The target is the curli assembly protein CsgC from Salmonella arizonae.

Target sequence: ALSNQITFITTQQGDIYTVIPQVILSEPCVCQVQILSVRNGTWGQSHTQQKQTLSLPANQPIELSRLSVNISSEDSVKIILTVSNGQSLHLSQQWPSSAR

Starting binder sequence: NEEEEKEIKKQIEKQVKQAIENFNTQVKTIKKLVKKRMKEEEPEKEEEEKEVIATQEFRLIHHFKNGRTLEVSLIMSLYKGGTVTIEREIRERN

This is the structural model for those sequences.
């Protein structure tokens, strides 16, 4: 049986990364989904926040909002996805994934 | 310096466009589900066409090196009658 999880499908073309979050839930959820991103570079700092409420089914991967970001060698980017039902369910995962 | 700001604003517009496209994709999925439900339910009154059935918020704040900030906010809504609205606010601070 699959546990609740978030994964990121990443593709890259040059410096452009396309990141597609996927979530798999063990039970259906009307969930708040939030995507936060922070990007730093020589040009400054950018923060984004996206919030939505989604009805997510159980036991199948569901693609969430697609993100395309330009990441040159001088830039840093962190994306945090959260999925919550306001009660016992709270999932969070970051991209790029940290080995530490 | 002005060339850096132009490029940054172009990247911001791409992010705004992506947010709108993500909502439009969600709208297509919702319309498919609503269309199936309408076959099973009685016709709805016109007043219900103004009911919001999905909302997505997007906010972006950019801090330039010189201390200026640029903020973009979107509130995207799908109404029961199928109408989509996008409310956009842009605010700059020195």
């Amino acid at each position: 049986a699959l546990s609740n999880q978030i994964t990121f499908i990443t593709t890259q073309q040059g410096d452009i990364y396309t990141v597609i979050p996927q979530v798999i839930l063990s039970e259906p959820c009307v969930c708040q989904v939030q995507i936060l991103s922070v990007r730093n570079g020589t040009w400054g700092q950018s923060h984004t926040q996206q919030k939505q409420t989604l009805s997510l089914p159980a036991n199948q991967p569901i693609e969430l909002s697609r993100l395309s970001v330009n990441i040159s060698s001088e830039d840093s980017v962190k994306i945090i996805l959260t999925v919550s039902n306001g009660q016992s369910l709270h999932l969070s995962q970051q991209w790029p994934s940290s080995a530490r | 310096n002005e060339e850096e700001e132009k490029e940054i604003k172009k990247q911001i517009e791409k992010q705004v466009k992506q947010a709108i496209e993500n909502f439009n994709t969600q709208v297509k999925t919702i319309k498919k589900l609503v269309k199936k439900r309408m076959k099973e339910e009685e016709p709805e009154k016109e007043e219900e066409e103004k009911e919001v059935i999905a909302t997505q918020e997007f906010r972006l704040i950019h801090h330039f090196k010189n201390g200026r900030t640029l903020e973009v906010s979107l509130i995207m809504s799908l109404y029961k009658g199928g109408t989509v609205t996008i409310e956009r606010e842009i605010r700059e601070r020195n």

Nothing here has been assayed; all structures and effects on binding are a model's predictions.

Looking at the first candidate, Ile8Met + Ile61Ser + His63Lys, the predicted binding verdict is favorable, and it becomes the running best. Met8, on the binder's first helix, rests against target Trp43 as isoleucine did. Positions 61 and 63, on its first strand, keep their backbone hydrogen bonds to target His47 and Gln45. Such similar contacts leave the gain unexplained.

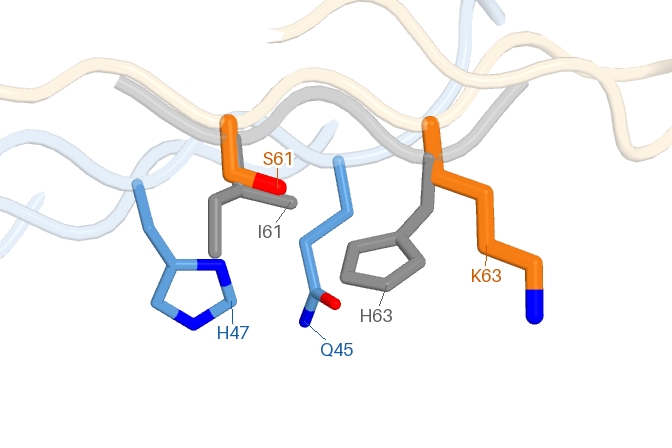
His63Lys and Ile61Ser beside target Gln45 and His47, with old side chains gray, new ones orange and target residues blue. In every panel, a dashed line is a polar contact in that particular model; the discussion ignores those that don't recur across predictions.

Think of Gln15Ala + Asn22Ile + Glu57Ser + Ser61Lys as a large downgrade to predicted binding; it is set aside. The binder's Asn22 hydrogen-bonds to the backbone of target Arg66, whereas isoleucine, lacking a polar side chain, only leans on target Ser65. Ala15 gives up light contact with target Arg39 and Thr48, while strand pairing at 57 and 61 survives. The lost hydrogen bond plausibly contributes.

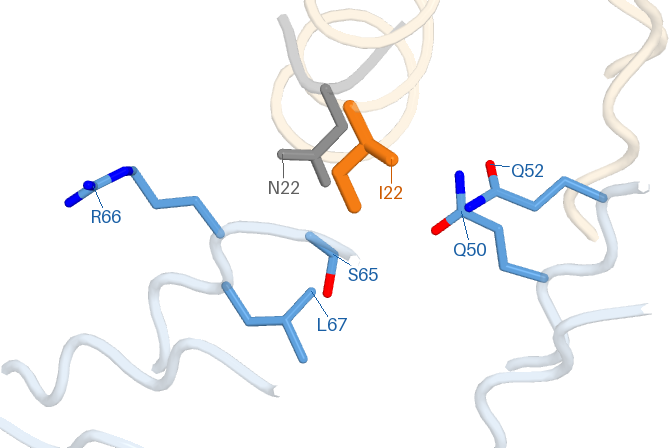
Asn22Ile with target Ser65, Arg66 and Leu67.

What the Met8Ile + Gln56Asn + Ser73Lys candidate does to modelled binding is essentially nothing, so the running best stands. Ile8 still meets target Trp43, and position 73 stays off the interface. The shorter Asn56 lies against target Gln50 and Gln52 but drops the hydrogen bond to the latter, which suggests that bond is dispensable.

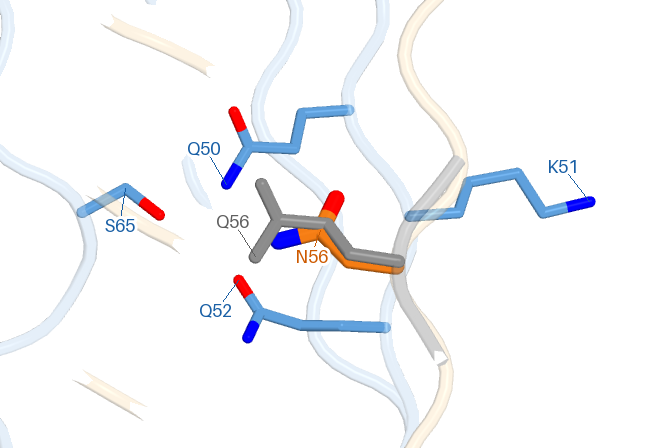
Gln56Asn with target Gln50, Lys51, Gln52 and Ser65.

Within the binder, the Gln18Glu + Arg59Thr + Leu74Met change slightly increases predicted affinity and is carried forward. Gln18 merely touched target Arg66. Glu18 forms a salt bridge with it, packs against target Leu67 and Ser68, and hydrogen-bonds to that serine's backbone and side chain. A carboxylate suits this cluster of donors and is the likeliest source of the gain, since Thr59 simply keeps the backbone bond to target Gln49 and Met74 makes no lasting contact.

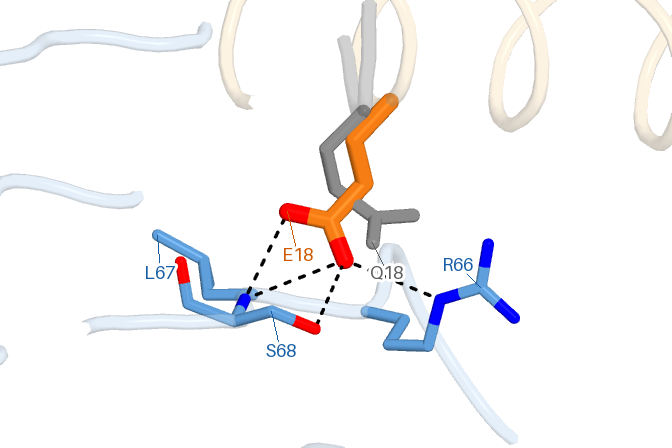
Gln18Glu with target Arg66, Leu67 and Ser68.

Thr55Lys + Leu70Ile + Ile90Glu is neutral for computed binding and is not kept. Lysine at 55 grazes target Lys51, Gln52 and Thr53 just as threonine does, while positions 70 and 90, on the binder's second and third strands, do not engage the target.

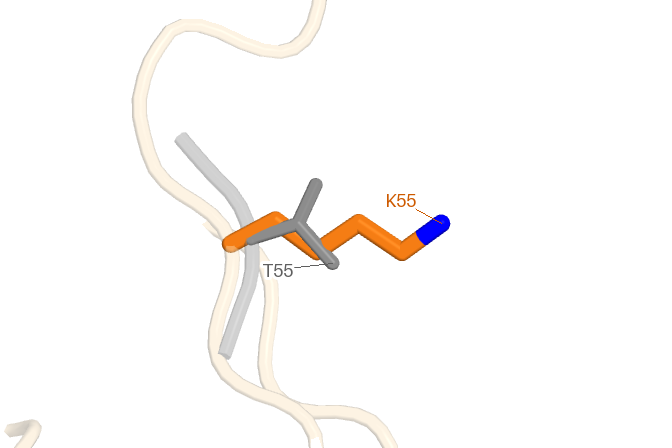
Thr55Lys, with no target residue near enough to draw.

Looking at Met8Ile + Gln11Glu + Ser77Lys, the predicted verdict is neutral, leaving the running best in place. Ile8 only brushes target Trp43, Glu11 loses glutamine's hydrogen bond to target Arg39 and its contact with target Asn70, and Lys77 stays clear. New contacts farther along the binder's helix, at Leu33 and Arg37, may compensate.

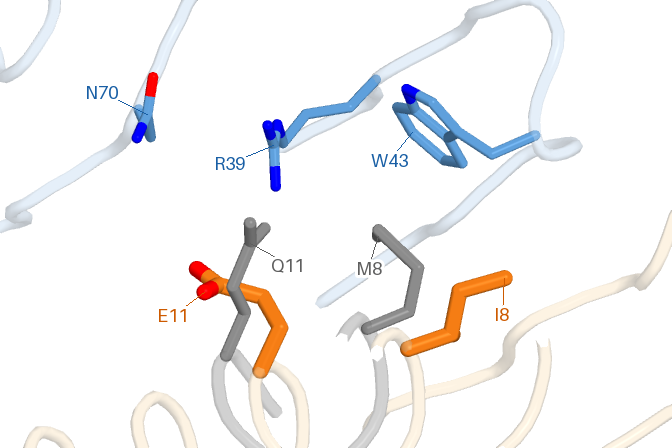
Gln11Glu and Met8Ile with target Arg39, Trp43 and Asn70.

Think of Leu33Met + Lys45Thr + Ser61Thr as neutral for modelled binding; none is adopted. Binder positions 33 and 45 have no stable contact before or after. Thr61 preserves the backbone bond to target His47, so either small hydroxyl side chain appears acceptable there.

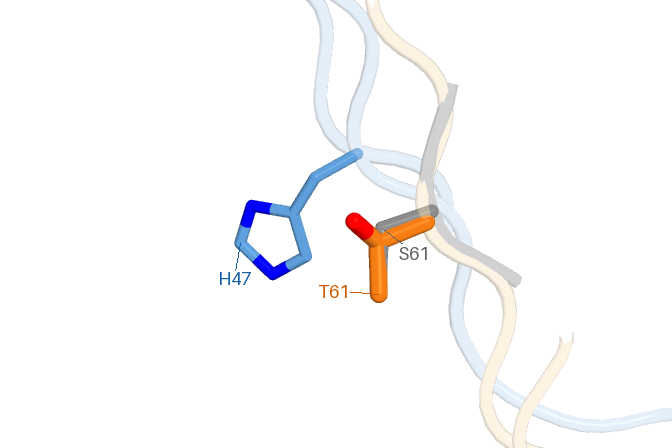
Ser61Thr beside target His47.

What the Glu18Gln + Gln56Tyr + Thr59Glu candidate does to predicted binding, relative to the running best, is reduce it, and it is dropped. Gln18 retains the hydrogen bonds to target Ser68 but loses the salt bridge to target Arg66 and the packing there and on Leu67. The binder's Asn22 also loses its bond to target Arg66. Tyr56 adds packing against target Gln50 and Glu59 stays paired, so suspicion falls mainly on position 18.

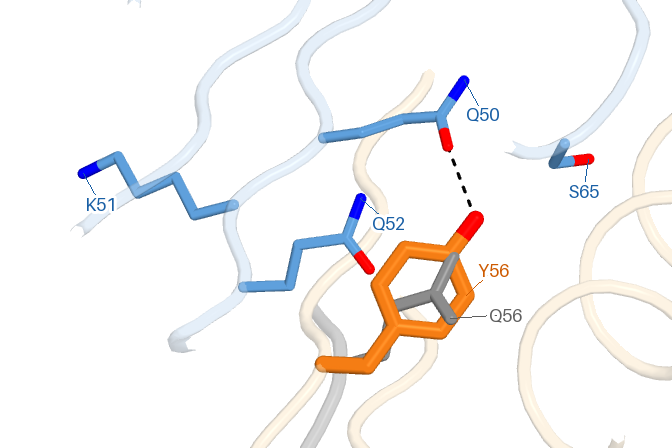
Gln56Tyr with target Gln50, Lys51, Gln52 and Ser65.

Within the binder, the Gln15Phe + Ser61Ile + Lys63Tyr change sharply decreases expected affinity and is rejected. Phe15 settles against target Arg39 and Tyr63 against target His47, but the binder shifts, parting Met8 from target Trp43, Gln11 from target Arg39 and Glu18 from target Leu67. The added bulk may be hard to accommodate in the earlier orientation.

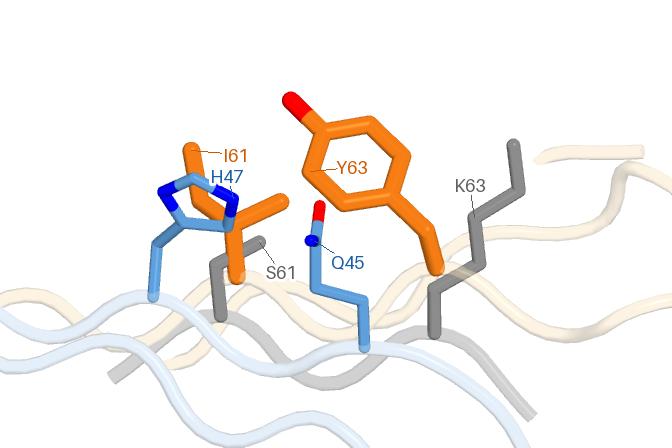
Lys63Tyr and Ser61Ile with target Gln45 and His47.

Ala54Leu + Ser61Thr + Lys63His + Lys80Arg is neutral for predicted binding, and the running best is unchanged. Leu54 reaches just far enough to skim target Gln52, Thr53 and Leu54, while the binder's loop residue 80 remains uninvolved. Positions 61 and 63 keep their main-chain bonds, which need no particular side chain.

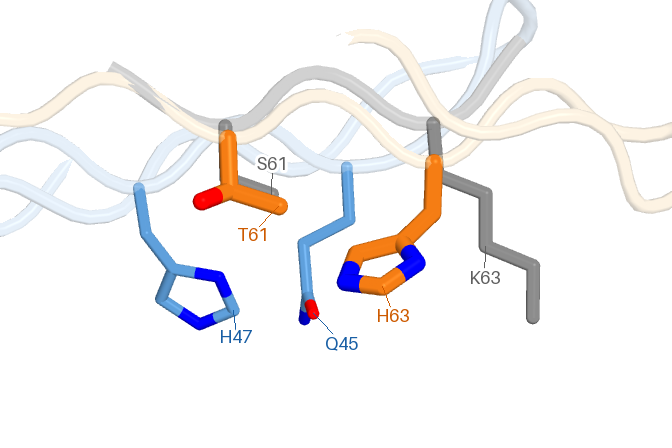
Lys63His and Ser61Thr with target Gln45 and His47.

Looking at Glu21Lys + Thr59Lys + Ser61Lys, the computed verdict on binding is unfavorable, and the candidate is discarded. The binder's Glu21 forms a salt bridge with target Arg66, and reversing its charge removes that contact. The lysines at 59 and 61 keep their backbone pairing, though more positive charge may be unwelcome beside a target strand bearing Lys51.

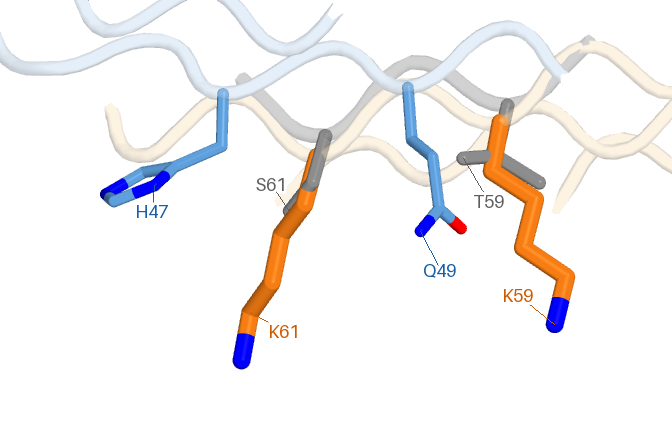
Thr59Lys and Ser61Lys with target His47 and Gln49.

Think of Gln56Arg + His62Ile + Lys63His as a probable downgrade to predicted binding, not carried forward. Arg56 and His63 add hydrogen bonds to target Gln52 and His47, respectively. Ile62 still contacts target Trp43 and Ser46 but cannot hydrogen-bond to the serine as histidine does. Elsewhere, binder Lys14 approaches the like-charged target Arg39 and Met8 leaves target Trp43; these costs may outweigh the new bonds.

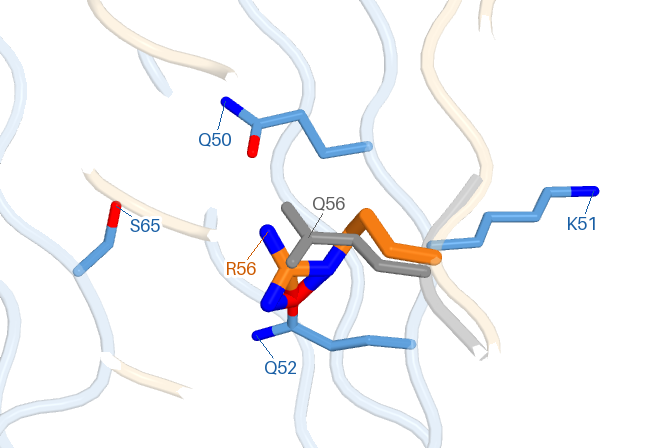
Gln56Arg with target Gln50, Lys51, Gln52 and Ser65.

What the Gln15His + Thr59Gln + Lys63His candidate does to modelled binding is reduce it greatly, so the running best holds. The strand bonds persist, but His15 presses on target Arg39 and the binder moves, as it did with phenylalanine. Glu18 gains a salt bridge to target Arg39 while losing target Leu67 and the backbone bond to Ser68. A ring at 15 may displace the helix.

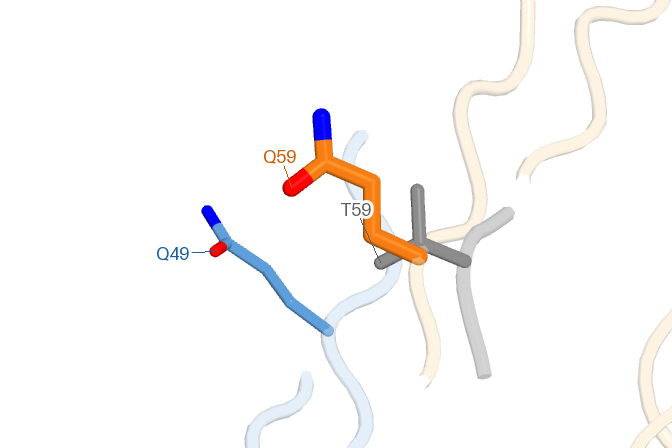
Thr59Gln beside target Gln49.

Within the binder, the Ala54Leu + Thr55Lys + Lys63His + Leu70Ile change slightly increases predicted affinity, making this the running best. Leu54 gains glancing contact with target Gln52 and Leu54, while contacts at the other replaced positions are unchanged. The binder's Glu7 now meets target Trp43, and His62 trades packing on that residue for a hydrogen bond to its backbone. Each replacement has already appeared in a neutral candidate, and the contacts do not clearly explain why this combination does better.

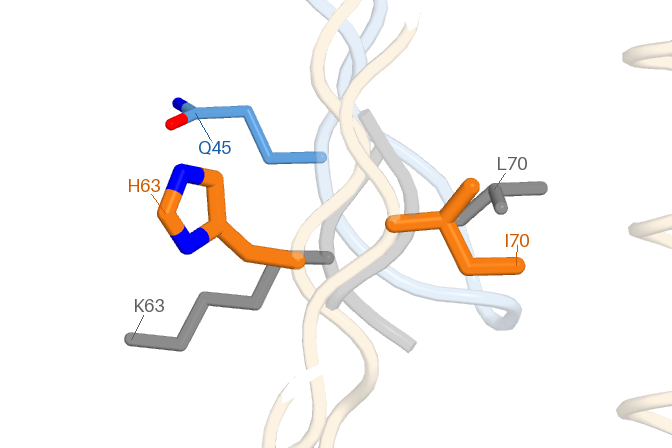
Lys63His and Leu70Ile, shown with target Gln45.

Gln11Trp + Thr59Ser + His62Asn is strongly unfavorable for predicted binding and is not retained. Gln11 scarcely reaches target Arg39, whereas Trp11 spreads over target Arg39, Trp43, Gly44 and Gln45. Ser59 stays paired, but Asn62 keeps only the bond to target Ser46, surrendering histidine's hold on the target backbone at Trp43 and Gln45. Glu18 also loses its bonds to target Ser68. The extra packing apparently cannot repay these polar losses.

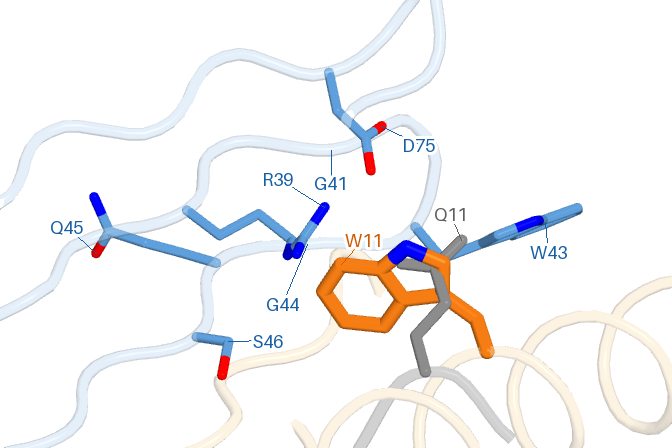
Gln11Trp, with the old binder laid onto the new pose, near target Arg39, Trp43, Gly44 and Gln45.

Looking at Gln11Glu + Lys31Arg + Thr59Leu, the predicted verdict is strongly unfavorable, and the running best stays. Glu11 touches target Trp43 but sits near the like-charged target Asp75, and Glu18 abandons its bonds to target Ser68 for a salt bridge with target Arg39. Arg31 makes no lasting contact, and Leu59 remains paired. Repulsion may contribute, although Glu11 was tolerated in an earlier combination, so any penalty seems to depend on context.

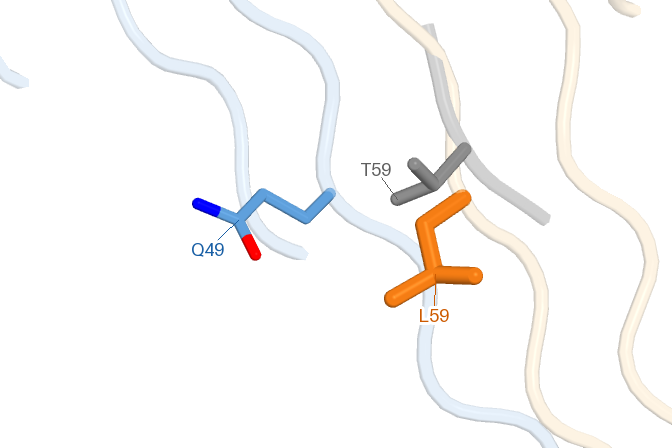
Thr59Leu beside target Gln49.

Think of Glu57Tyr + Thr59Leu + His62Thr as a slight downgrade to expected binding, also left behind. Positions 57 and 59 keep their backbone bonds to target Lys51 and Gln49. Thr62 rests against target Trp43 and Ser46 without histidine's hydrogen bonds, and binder Glu4 and Met8 lose contact with that tryptophan. A looser hold on this target loop may explain the decline.

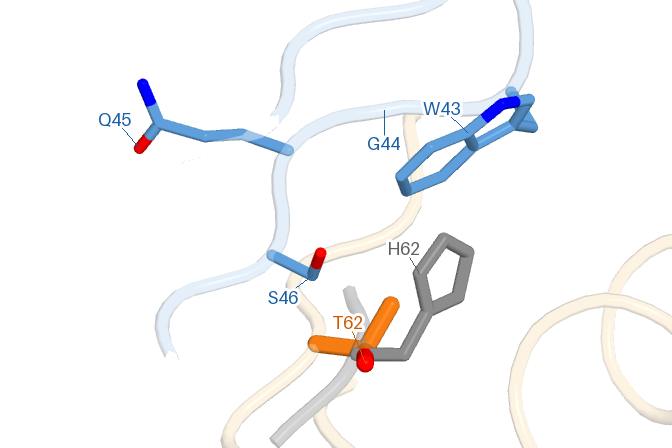
His62Thr with target Trp43, Gly44, Gln45 and Ser46.

The best design overall is the fourteenth candidate, predicted to bind far better than the start, with a confidently modelled interface. It carries Ile8Met + Gln18Glu + Ala54Leu + Thr55Lys + Arg59Thr + Ile61Ser + Leu70Ile + Leu74Met, with position 63 back to histidine.

Final binder sequence: NEEEEKEMKKQIEKQVKEAIENFNTQVKTIKKLVKKRMKEEEPEKEEEEKEVILKQEFTLSHHFKNGRTIEVSMIMSLYKGGTVTIEREIRERN

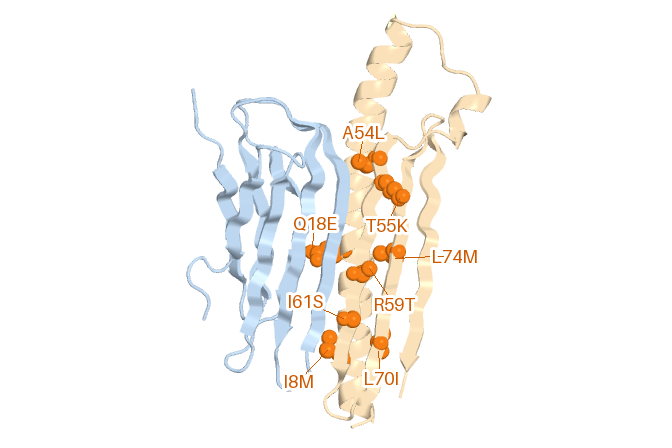
The final complex, with the target pale blue, the binder pale orange and side chains that differ from the start as orange spheres.

The predictions favor a binder that pairs a strand with CsgC, using the backbone at positions 57, 59, 61 and 63 to meet target Lys51, Gln49, His47 and Gln45. This pairing survives even in poor candidates, so the surrounding side chains appear to decide the outcome. Threonine is favored at 59, serine or threonine at 61, and histidine or lysine at 63. Between these, Phe58 and Leu60, never varied, supply hydrophobic packing against target Gln50 and Thr48, and His62 hydrogen-bonds to target Trp43, Gln45 and Ser46.

On the helix, the predictions favor Glu4, Glu7 and Met8 around target Trp43, a carboxylate at 18 directed at target Ser68, and an amide at 22 for the backbone of target Arg66. They disfavor candidates that replace Gln15 or His62, put tryptophan at 11 or isoleucine at 22, or introduce lysine at 21 or 61. Because the replacements always come in groups, each of these single-position preferences remains an inference.